The site on amicyanin, a small copper protein, posed a problem of mixed chemistry. Its loops set aromatic, aliphatic and proline side chains among acidic groups and exposed backbone, so an antibody had to cover nonpolar surface while finding partners for the polar groups nearby.

Target sequence: MSISDFKFNPATLTVPVGTTVTWTNKDGEPHIIAAKDGSFHSPGMDTNATYSFTFTTAGSYDYICSIHPFMTGTVVVTK

Starting antibody Fv: VH: QVQLQQSGADLVRPGASVKLSCTASGFTILKKEMHWVKQRPEQGLEWIGRILPVPGNTKYAPKFQDKATLTADTSSNTAYLQLSSLTSEDTAVYYCGRSHQISSWGQGTTLTVSS VL: DIVMTQSQKLMSTSVGDRVSITCKASQIVYEDVAWYQQKPGQSPKPLIYLISNRNTGVPDRFTGSGSGTDFTLTINNVQSDDLADYFCLQSFGGTVTFGAGTKLELK

Predicted structure:
């Protein structure tokens, strides 16, 4: 996945259980990936920083950039 | 050589409005957070708000939500702070800044609201 | 609103000393903490962003640390040029608040 133009690309990603999702920040501003349910939270991500999370439980995971809360995304994890 | 050049000192009357400017060089404001900060003697630094010129998103400190209006003109690479209904409490130095956690600051603009 | 508290308003030191300036947030602010230096008549100078990253041109003797609600700016081998006011900032959730500042002066 990529973070650019203050958006998560793609905004919704569907993956099977056990998938590791990697975000790369391509913006000139930092971002922080934070799940709304608290299940994952990145450190500060400068330009070109990466963050990865492995989804072990099926479900829908809404997240934001905690610096820019208008930026929203979803990971759908299928059985 | 990132620079933020702010408009000159201004003297205004109570009840008026003023528009302060901050022109960037060495970068485009297009995809950068542009911040505004107020500093009074003995009161320290107060964040007013920030604008992302594209997509035009703004956020304000609650104290300034009815006082300040942030705009930007990407064609002139300039951010603006408009202050309305001026009182003596608005007498301060006003800084613009770029990026999250304000990595570059303008030189400041002194605003004096006359007695 | 998130309050950033710098409990020491004034610290006296000597050239060559190690100084630690503290900042406490009223709630968890994660990594969204920065530090600034300001001298009289000047705009603030950025020192540290995202807790511990030095801004370009900032000497290695400036270090940032902390987590949760407790954050520290450490100045090793204090120089006379380091005598200034120091402010913390938090930017969690896209809102910004500053600490009231700590003045560093010579003994």
């Amino acid at each position: 996945m990529s973070i650019s133009d203050f958006k998560f690309n793609p905004a919704t990603l569907t993956v099977p259980v056990g998938t590791t999702v990697t975000w790369t920040n391509k913006d000139g501003e930092p971002h922080i990936i934070a799940a709304k349910d608290g299940s994952f939270h990145s450190p500060g991500m400068d330009t070109n920083a990466t963050y990865s999370f492995t989804f072990t439980t099926a479900g829908s995971y809404d997240y934001i950039c905690s610096i820019h809360p208008f930026m929203t995304g979803t990971v759908v994890v299928t059985k | 050589q990132v620079q933020l050049q702010q408009s000159g000192a201004d003297l205004v009357r109570p009840g008026a409005s003023v528009k302060l400017s901050c022109t960037a060089s060495g970068f485009t404001i297009l995809k950068k957070e542009m911040h505004w900060v107020k500093q009074r003697p003995e009161q320290g630094l107060e964040w007013i708000g920030r604008i992302l010129p594209v997509p035009g998103n703004t956020k304000y400190a609650p104290k300034f939500q009815d006082k300040a209006t942030l705009t930007a003109d990407t064609s002139s690479n300039t951010a603006y702070l408009q202050l309305s209904s001026l009182t003596s409490e608005d007498t301060a130095v006003y800084y613009c800044g770029r990026s999250h956690q304000i990595s570059s600051w303008g030189q400041g603009t002194t605003l004096t609201v006359s007695s | 609103d998130i309050v950033m508290t710098q409990s020491q308003k004034l610290m006296s030191t000597s050239v060559g000393d190690r100084v630690s300036i503290t900042c406490k947030a009223s709630q968890i602010v994660y990594e969204d903490v920065a530090w600034y230096q300001q001298k009289p008549g000047q705009s603030p100078k950025p020192l540290i962003y995202l807790i511990s990253n030095r801004n370009t041109g900032v000497p290695d003797r400036f270090t940032g640390s902390g987590s949760g609600t407790d954050f520290t700016l450490t100045i090793n081998n204090v120089q006379s040029d380091d005598l200034a006011d120091y402010f913390c900032l938090q930017s969690f959730g896209g809102t910004v608040t500053f600490g009231a500042g700590t003045k560093l002066e010579l003994k």

Antibody residues are labelled HC (heavy chain) or LC (light chain) and numbered sequentially along each chain; unlabelled residues belong to the target. All structures and binding outcomes were computational estimates, and none was measured.

In the starting model, the HC loops addressed D5, F6, G28 to P30, I67, H68 and F70. The LC met P30, H41, P43, G44 and D46 and bonded to the backbone of S66 and I67. Each step was compared with the reference, the best design up to that point.

## Step 1: CDR-H2 and CDR-L3

Together, HC L52→T and LC G94→Q amounted to a predicted downgrade in binding. In the reference, HC L52 packed against F6 and F70, and LC G94 made a backbone hydrogen bond with I67. The variant could not be placed reliably, so its contacts offered no explanation. Both changes were dropped.

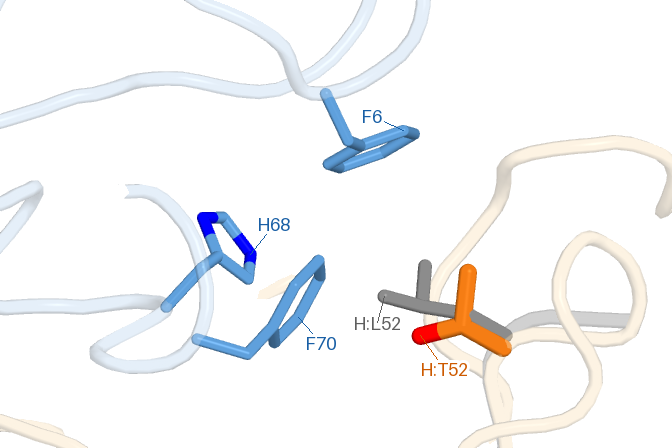
HC L52→T near F6, H68 and F70, overlaid on the reference pose, with the old side chain gray, the new one orange and target residues blue. The close-ups each come from a single predicted structure, whose polar contacts are dashed; the text goes by what most predictions agree on, which may be fewer bonds.

## Step 2: CDR-H2 and CDR-L1

The modelled complex suggested that HC V54→I with LC Y30→W tightened binding. HC I54 only grazed F6, as valine had, while LC W30 kept the packing on H41, and HC P55 came to rest against F70. The broader indole may have covered the histidine better, though neither change was isolated. Both were carried forward.

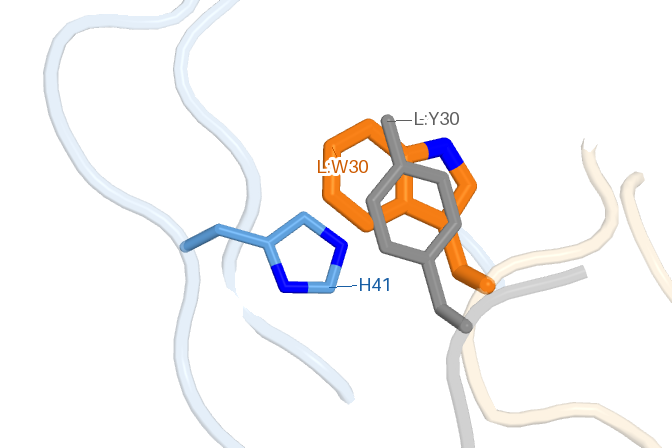
LC Y30→W beside H41.

## Step 3: CDR-L1 and CDR-L2

Here LC D32→V and LC L50→V were examined, and predicted binding diminished. LC V32 packed on I67, which the aspartate had only brushed. However, LC V50 lost leucine's contact with G44, probably for lack of reach, and HC P55 left F70. The reference stood.

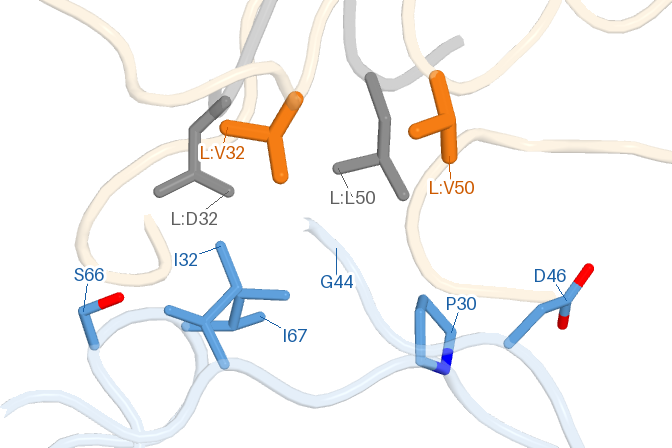
LC D32→V and LC L50→V among P30, I32, G44, D46, S66 and I67.

## Step 4: CDR-H1 and CDR-H2

The combination of HC K31→Q, HC K32→R, HC E33→L and HC N57→K was a large predicted downgrade. The original residues had supplied, respectively, a salt bridge to D5, a hydrogen bond to the G28 backbone, bonds to E29 and H68, and packing on F70. No dependable pose emerged, leaving the cause unresolved, and the set was discarded.

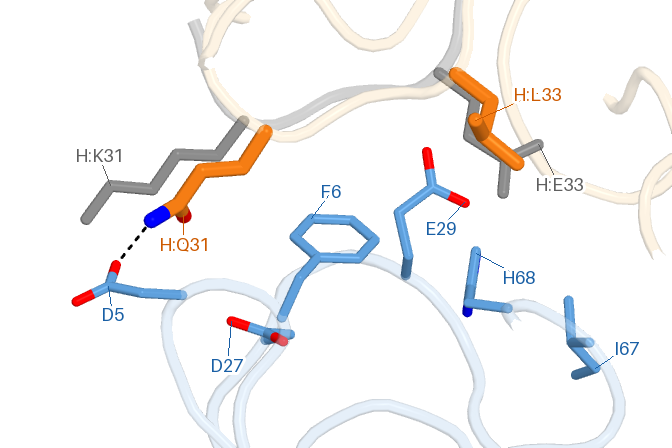
HC E33→L and HC K31→Q with D5, F6, D27, E29, I67 and H68.

## Step 5: CDR-H2 and CDR-L3

Modelling suggested that HC N57→D with LC F92→Y strengthened binding. HC D57, nearly identical in shape to asparagine, still lay against F70. LC Y92 packed on S66, which phenylalanine had scarcely reached. That closer fit was a plausible but unisolated source of the gain, and the pair entered the reference.

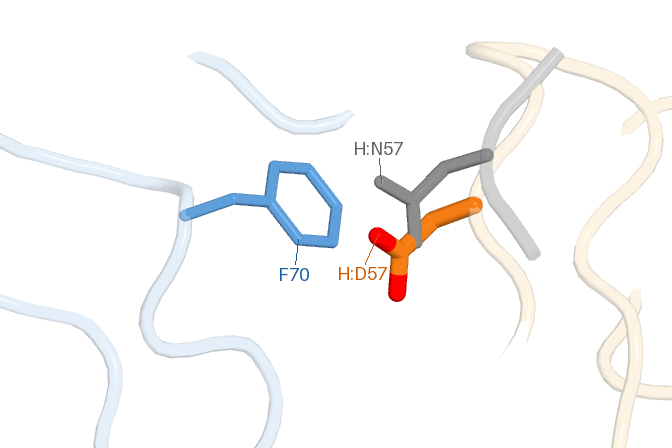
HC N57→D beside F70.

## Step 6: CDR-H1 and CDR-L2

When HC K32→S and LC L50→S were examined, predicted binding was reduced. HC K32 had bonded to the G28 backbone and lain along E29, whereas serine kept only a glancing contact with E29. LC S50 no longer held G44. Both serines appeared too short for these roles, and neither was kept.

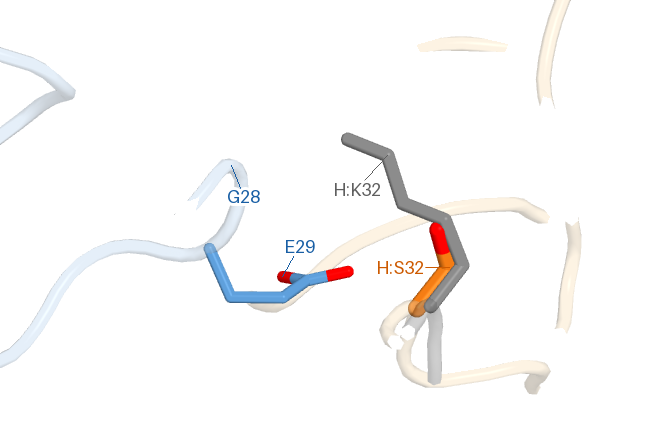
HC K32→S beside G28 and E29.

## Step 7: CDR-L1

On its own, LC E31→D was a predicted upgrade. The aspartate preserved the packing on P43 and added a hydrogen bond to the G44 backbone. Removing a methylene kept the charge but apparently placed the carboxylate better for accepting that bond. The change was retained.

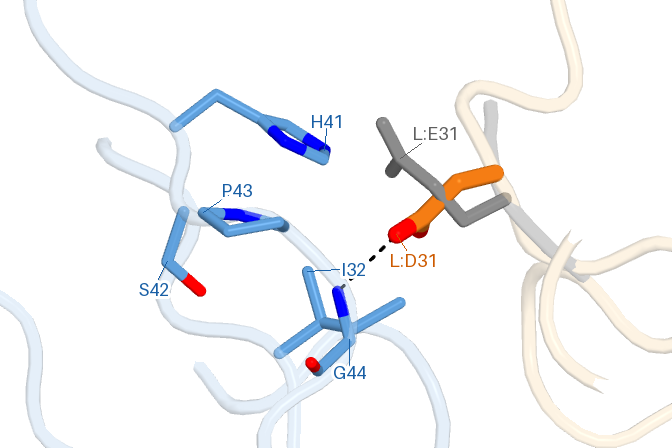
LC E31→D with I32 and the H41 to G44 loop.

## Step 8: CDR-H1

The model indicated that HC E33→D loosened binding. Aspartate kept the hydrogen bond to H68 and remained near the like charge of E29, but lost both the packing and the backbone hydrogen bond with E29. A new salt bridge from HC K32 and a hydrogen bond from HC S99, both to E29, did not compensate. Glutamate's length seemed necessary here, and it stayed.

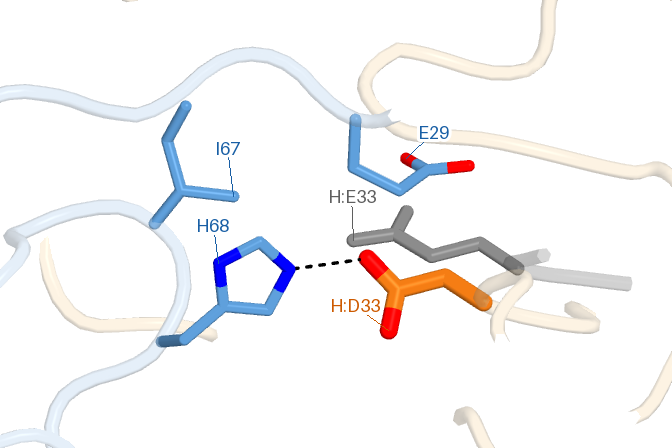
HC E33→D among E29, I67 and H68.

## Step 9: CDR-L3

LC G94→S was examined next, and it weakened predicted binding. The backbone hydrogen bond with I67 disappeared, as did the neighbouring one between LC G93 and S66. Glycine tolerates backbone angles and close approaches that other residues do not, so even a small side chain may have disturbed this loop. The reference was unchanged.

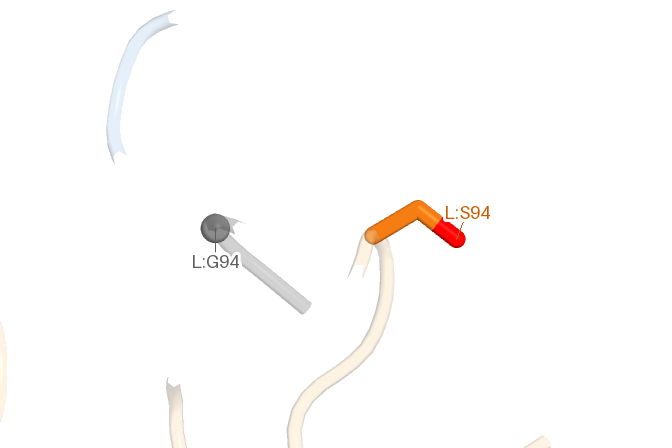
LC G94→S, with the earlier binder overlaid on the new pose and no target residue near enough to draw.

## Step 10: CDR-H1, CDR-H2 and CDR-L1

Taken together, HC K31→R, HC K32→H, HC D57→F and LC D31→M were a large downgrade in predicted binding. HC R31 preserved the D5 salt bridge, and HC H32 bonded to E29 instead of the G28 backbone. LC M31 packed on I32 and P43 but gave up the G44 bond. HC F57 failed to settle on F70, HC P55 left F6 and F70, and LC W30 lost a hydrogen bond to H41. These losses apparently outweighed new contacts elsewhere with E29 and D46, and the set was rejected.

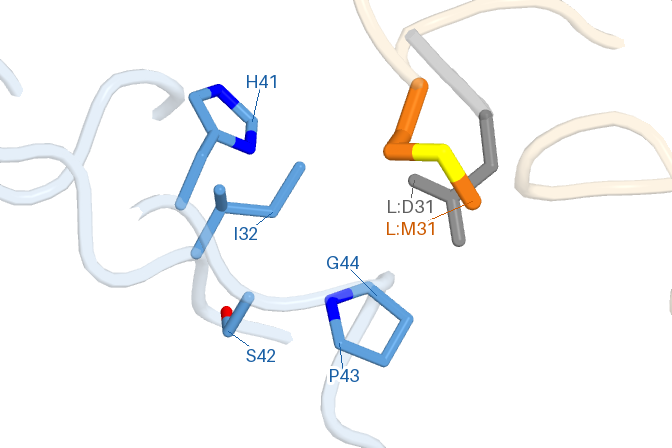
LC D31→M with I32 and the H41 to G44 loop.

## Step 11: CDR-H3 and the LC loops

The modelled complex pointed to tighter binding with HC S99→G, LC D32→T, LC N55→H and LC T95→L. HC G99 skimmed E29 as serine had, and LC T32 lightly touched I32 and I67 where aspartate had packed on I32. LC positions 55 and 95 had no stable target contact before or after. The contacts did not explain the gain, but all the changes were carried forward.

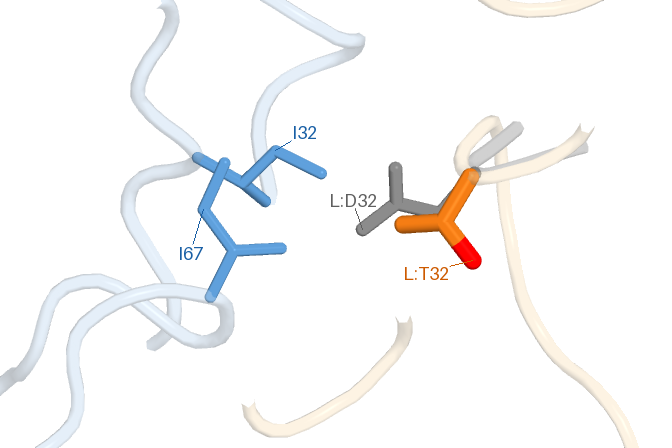
LC D32→T near I32 and I67.

## Step 12: CDR-H1, CDR-H2 and the LC framework

Here HC K31→D, HC K32→L, HC I54→L and LC Y49→R were examined, and predicted binding fell. HC D31 forfeited the D5 salt bridge, HC L32 packed on E29 without bonding to G28, and HC L54 remained marginal. LC R49 replaced tyrosine's hydrogen bond to D46 with a salt bridge, and LC N53 also bonded to D46. These gains seemingly could not offset the lost lysines, so the reference held.

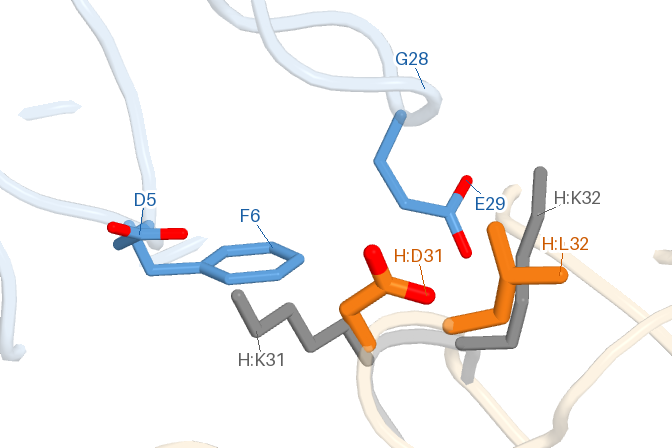
HC K32→L and HC K31→D with D5, F6, G28 and E29.

## Step 13: CDR-H2 and CDR-L2

HC P55→A with LC I51→A counted as a predicted upgrade. HC A55 kept proline's contact with F70 but not with F6, while neighbouring HC I54 now packed on D5 and F6. Removing the ring may have let the loop settle. LC position 51 had no lasting target contact either way, though an indirect effect remained possible. Both alanines were adopted.

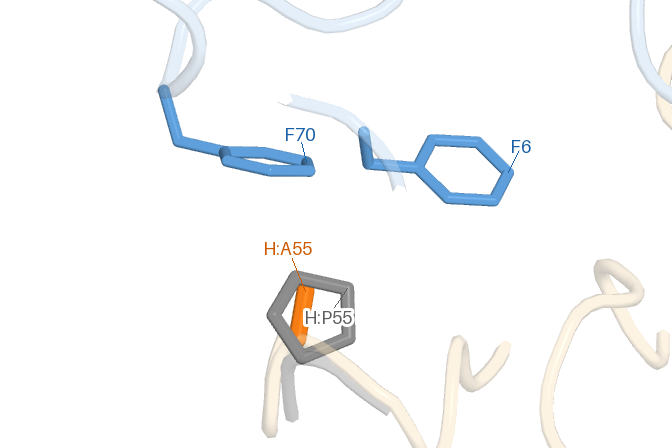
HC P55→A beside F6 and F70.

## Step 14: CDR-H3 and CDR-L3

The model suggested that HC G99→H with LC G94→Y loosened binding greatly. Where the glycines had hardly touched the target, HC H99 packed on E29 and P30, and LC Y94 on P69. LC Y92 gained a backbone bond to S66, but LC G93 lost its own, LC Y49 lost its bond to D46, and HC K32 stopped packing on E29. The added bulk probably displaced established contacts, and both glycines were kept.

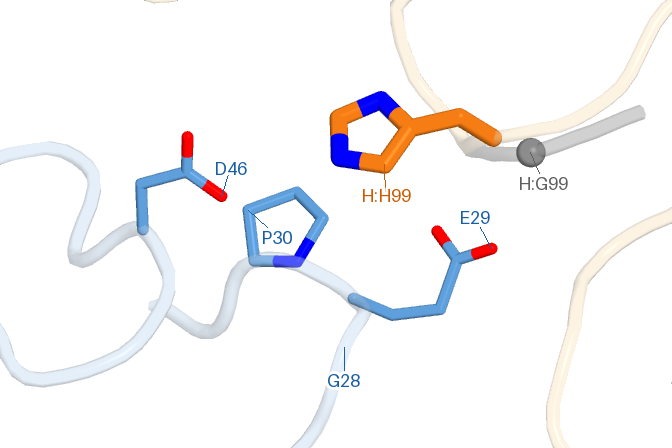
HC G99→H among G28, E29, P30 and D46.

## Step 15: CDR-H1 and CDR-H3

HC K31→W and HC H100→L were examined together, and predicted binding dropped sharply. Tryptophan packed on D5 but could not pair with its charge. HC L100 reproduced histidine's backbone bond to E29 and packing on P30 and I67. LC L50 gained P30, while HC E33 stopped packing on E29 and HC I54 on D5. The lost salt bridge was a likely, though unproven, contributor. Neither change was kept.

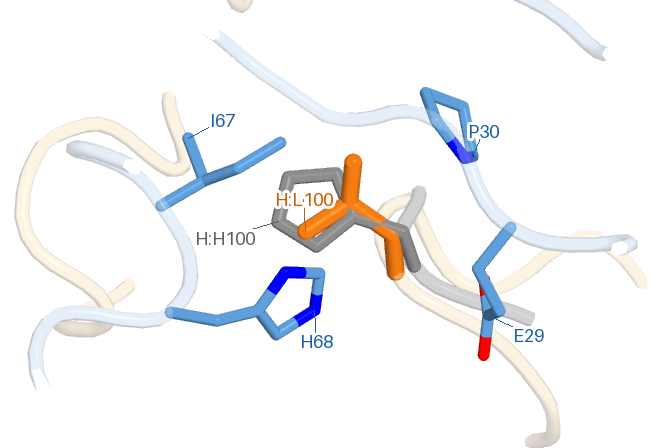
HC H100→L among E29, P30, I67 and H68.

## Step 16: CDR-H2

The pair HC L52→R and HC D57→Q was a large predicted downgrade. HC R52 kept F70 but lost F6, and HC Q57 slipped off F70. HC K32 traded its G28 bond for a salt bridge to E29, and HC E33 lost its backbone bond to E29. Long polar side chains seemed ill suited to the aromatic patch, and the reference stood.

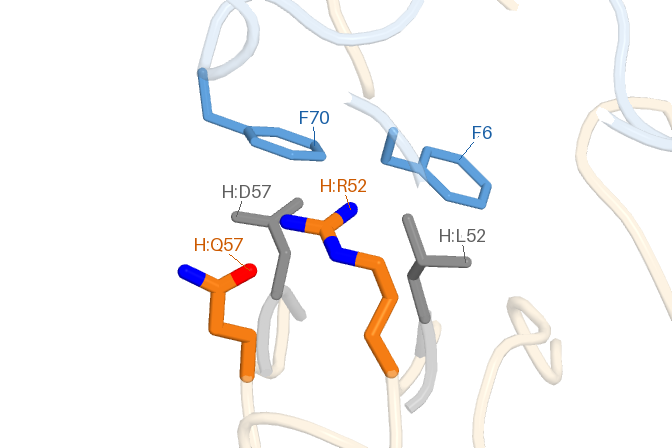
HC L52→R and HC D57→Q beside F6 and F70.

## Step 17: CDR-H2 and CDR-L2

Modelling indicated that HC L52→M with LC L50→N loosened binding substantially. Methionine retained F6 and F70 and also reached H68. LC N50 exchanged packing on G44 for a hydrogen bond to D46, while LC Y49 lost its bond to that residue, perhaps through competition. These modest shifts did not fully explain so large a decline, and both changes were dropped.

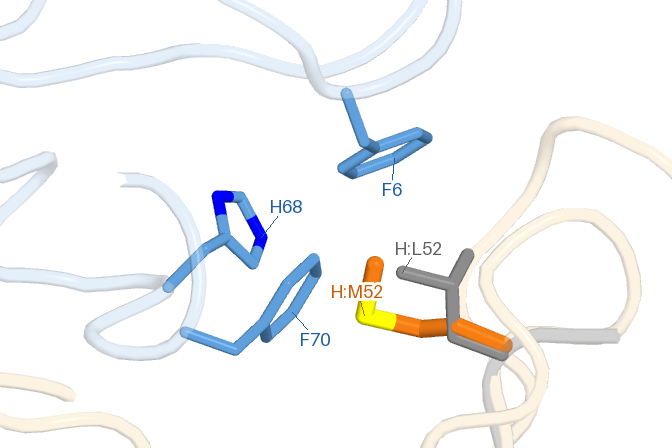
HC L52→M among F6, H68 and F70.

## What the site required

The best design came from step 13, with a confidently modelled interface and far better predicted binding than the start. It carried HC V54→I, P55→A, N57→D and S99→G, together with LC Y30→W, E31→D, D32→T, I51→A, N55→H, F92→Y and T95→L.

Final sequence: VH: QVQLQQSGADLVRPGASVKLSCTASGFTILKKEMHWVKQRPEQGLEWIGRILPIAGDTKYAPKFQDKATLTADTSSNTAYLQLSSLTSEDTAVYYCGRGHQISSWGQGTTLTVSS VL: DIVMTQSQKLMSTSVGDRVSITCKASQIVWDTVAWYQQKPGQSPKPLIYLASNRHTGVPDRFTGSGSGTDFTLTINNVQSDDLADYFCLQSYGGLVTFGAGTKLELK

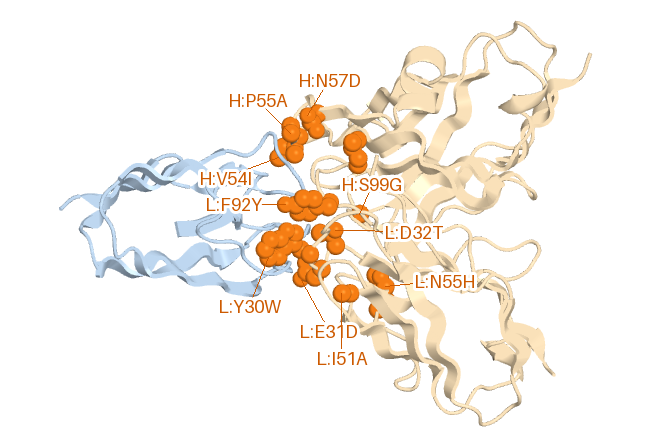
The final complex, with the target pale blue, the antibody pale orange and side chains differing from the start as orange spheres.

On the HC, the predictions favoured lysines at 31 and 32, facing D5 and the G28 backbone, and a glutamate at 33 long enough to span E29 and H68. The F6 and F70 patch was best served by leucine at 52, isoleucine at 54 and compact residues at 55 and 57. HC H100 covered P30 and I67 while its backbone bonded to E29.

On the LC, they favoured aromatics at 30, 49 and 92 against H41, D46 and S66, a short acid at 31 for the G44 backbone, and leucine at 50 over G44. Glycines at 93 and 94 suited the close approach to S66 and I67.

The predictions argued against any side chain at LC 94, shortening HC E33, replacing LC L50 with smaller residues, adding bulk at HC 57 or 99, and trading backbone hydrogen bonds for extra packing or salt bridges. Only the preferences at LC 31, LC 94 and HC 33 were tested singly; the others were inferred from combined changes and modelled contacts.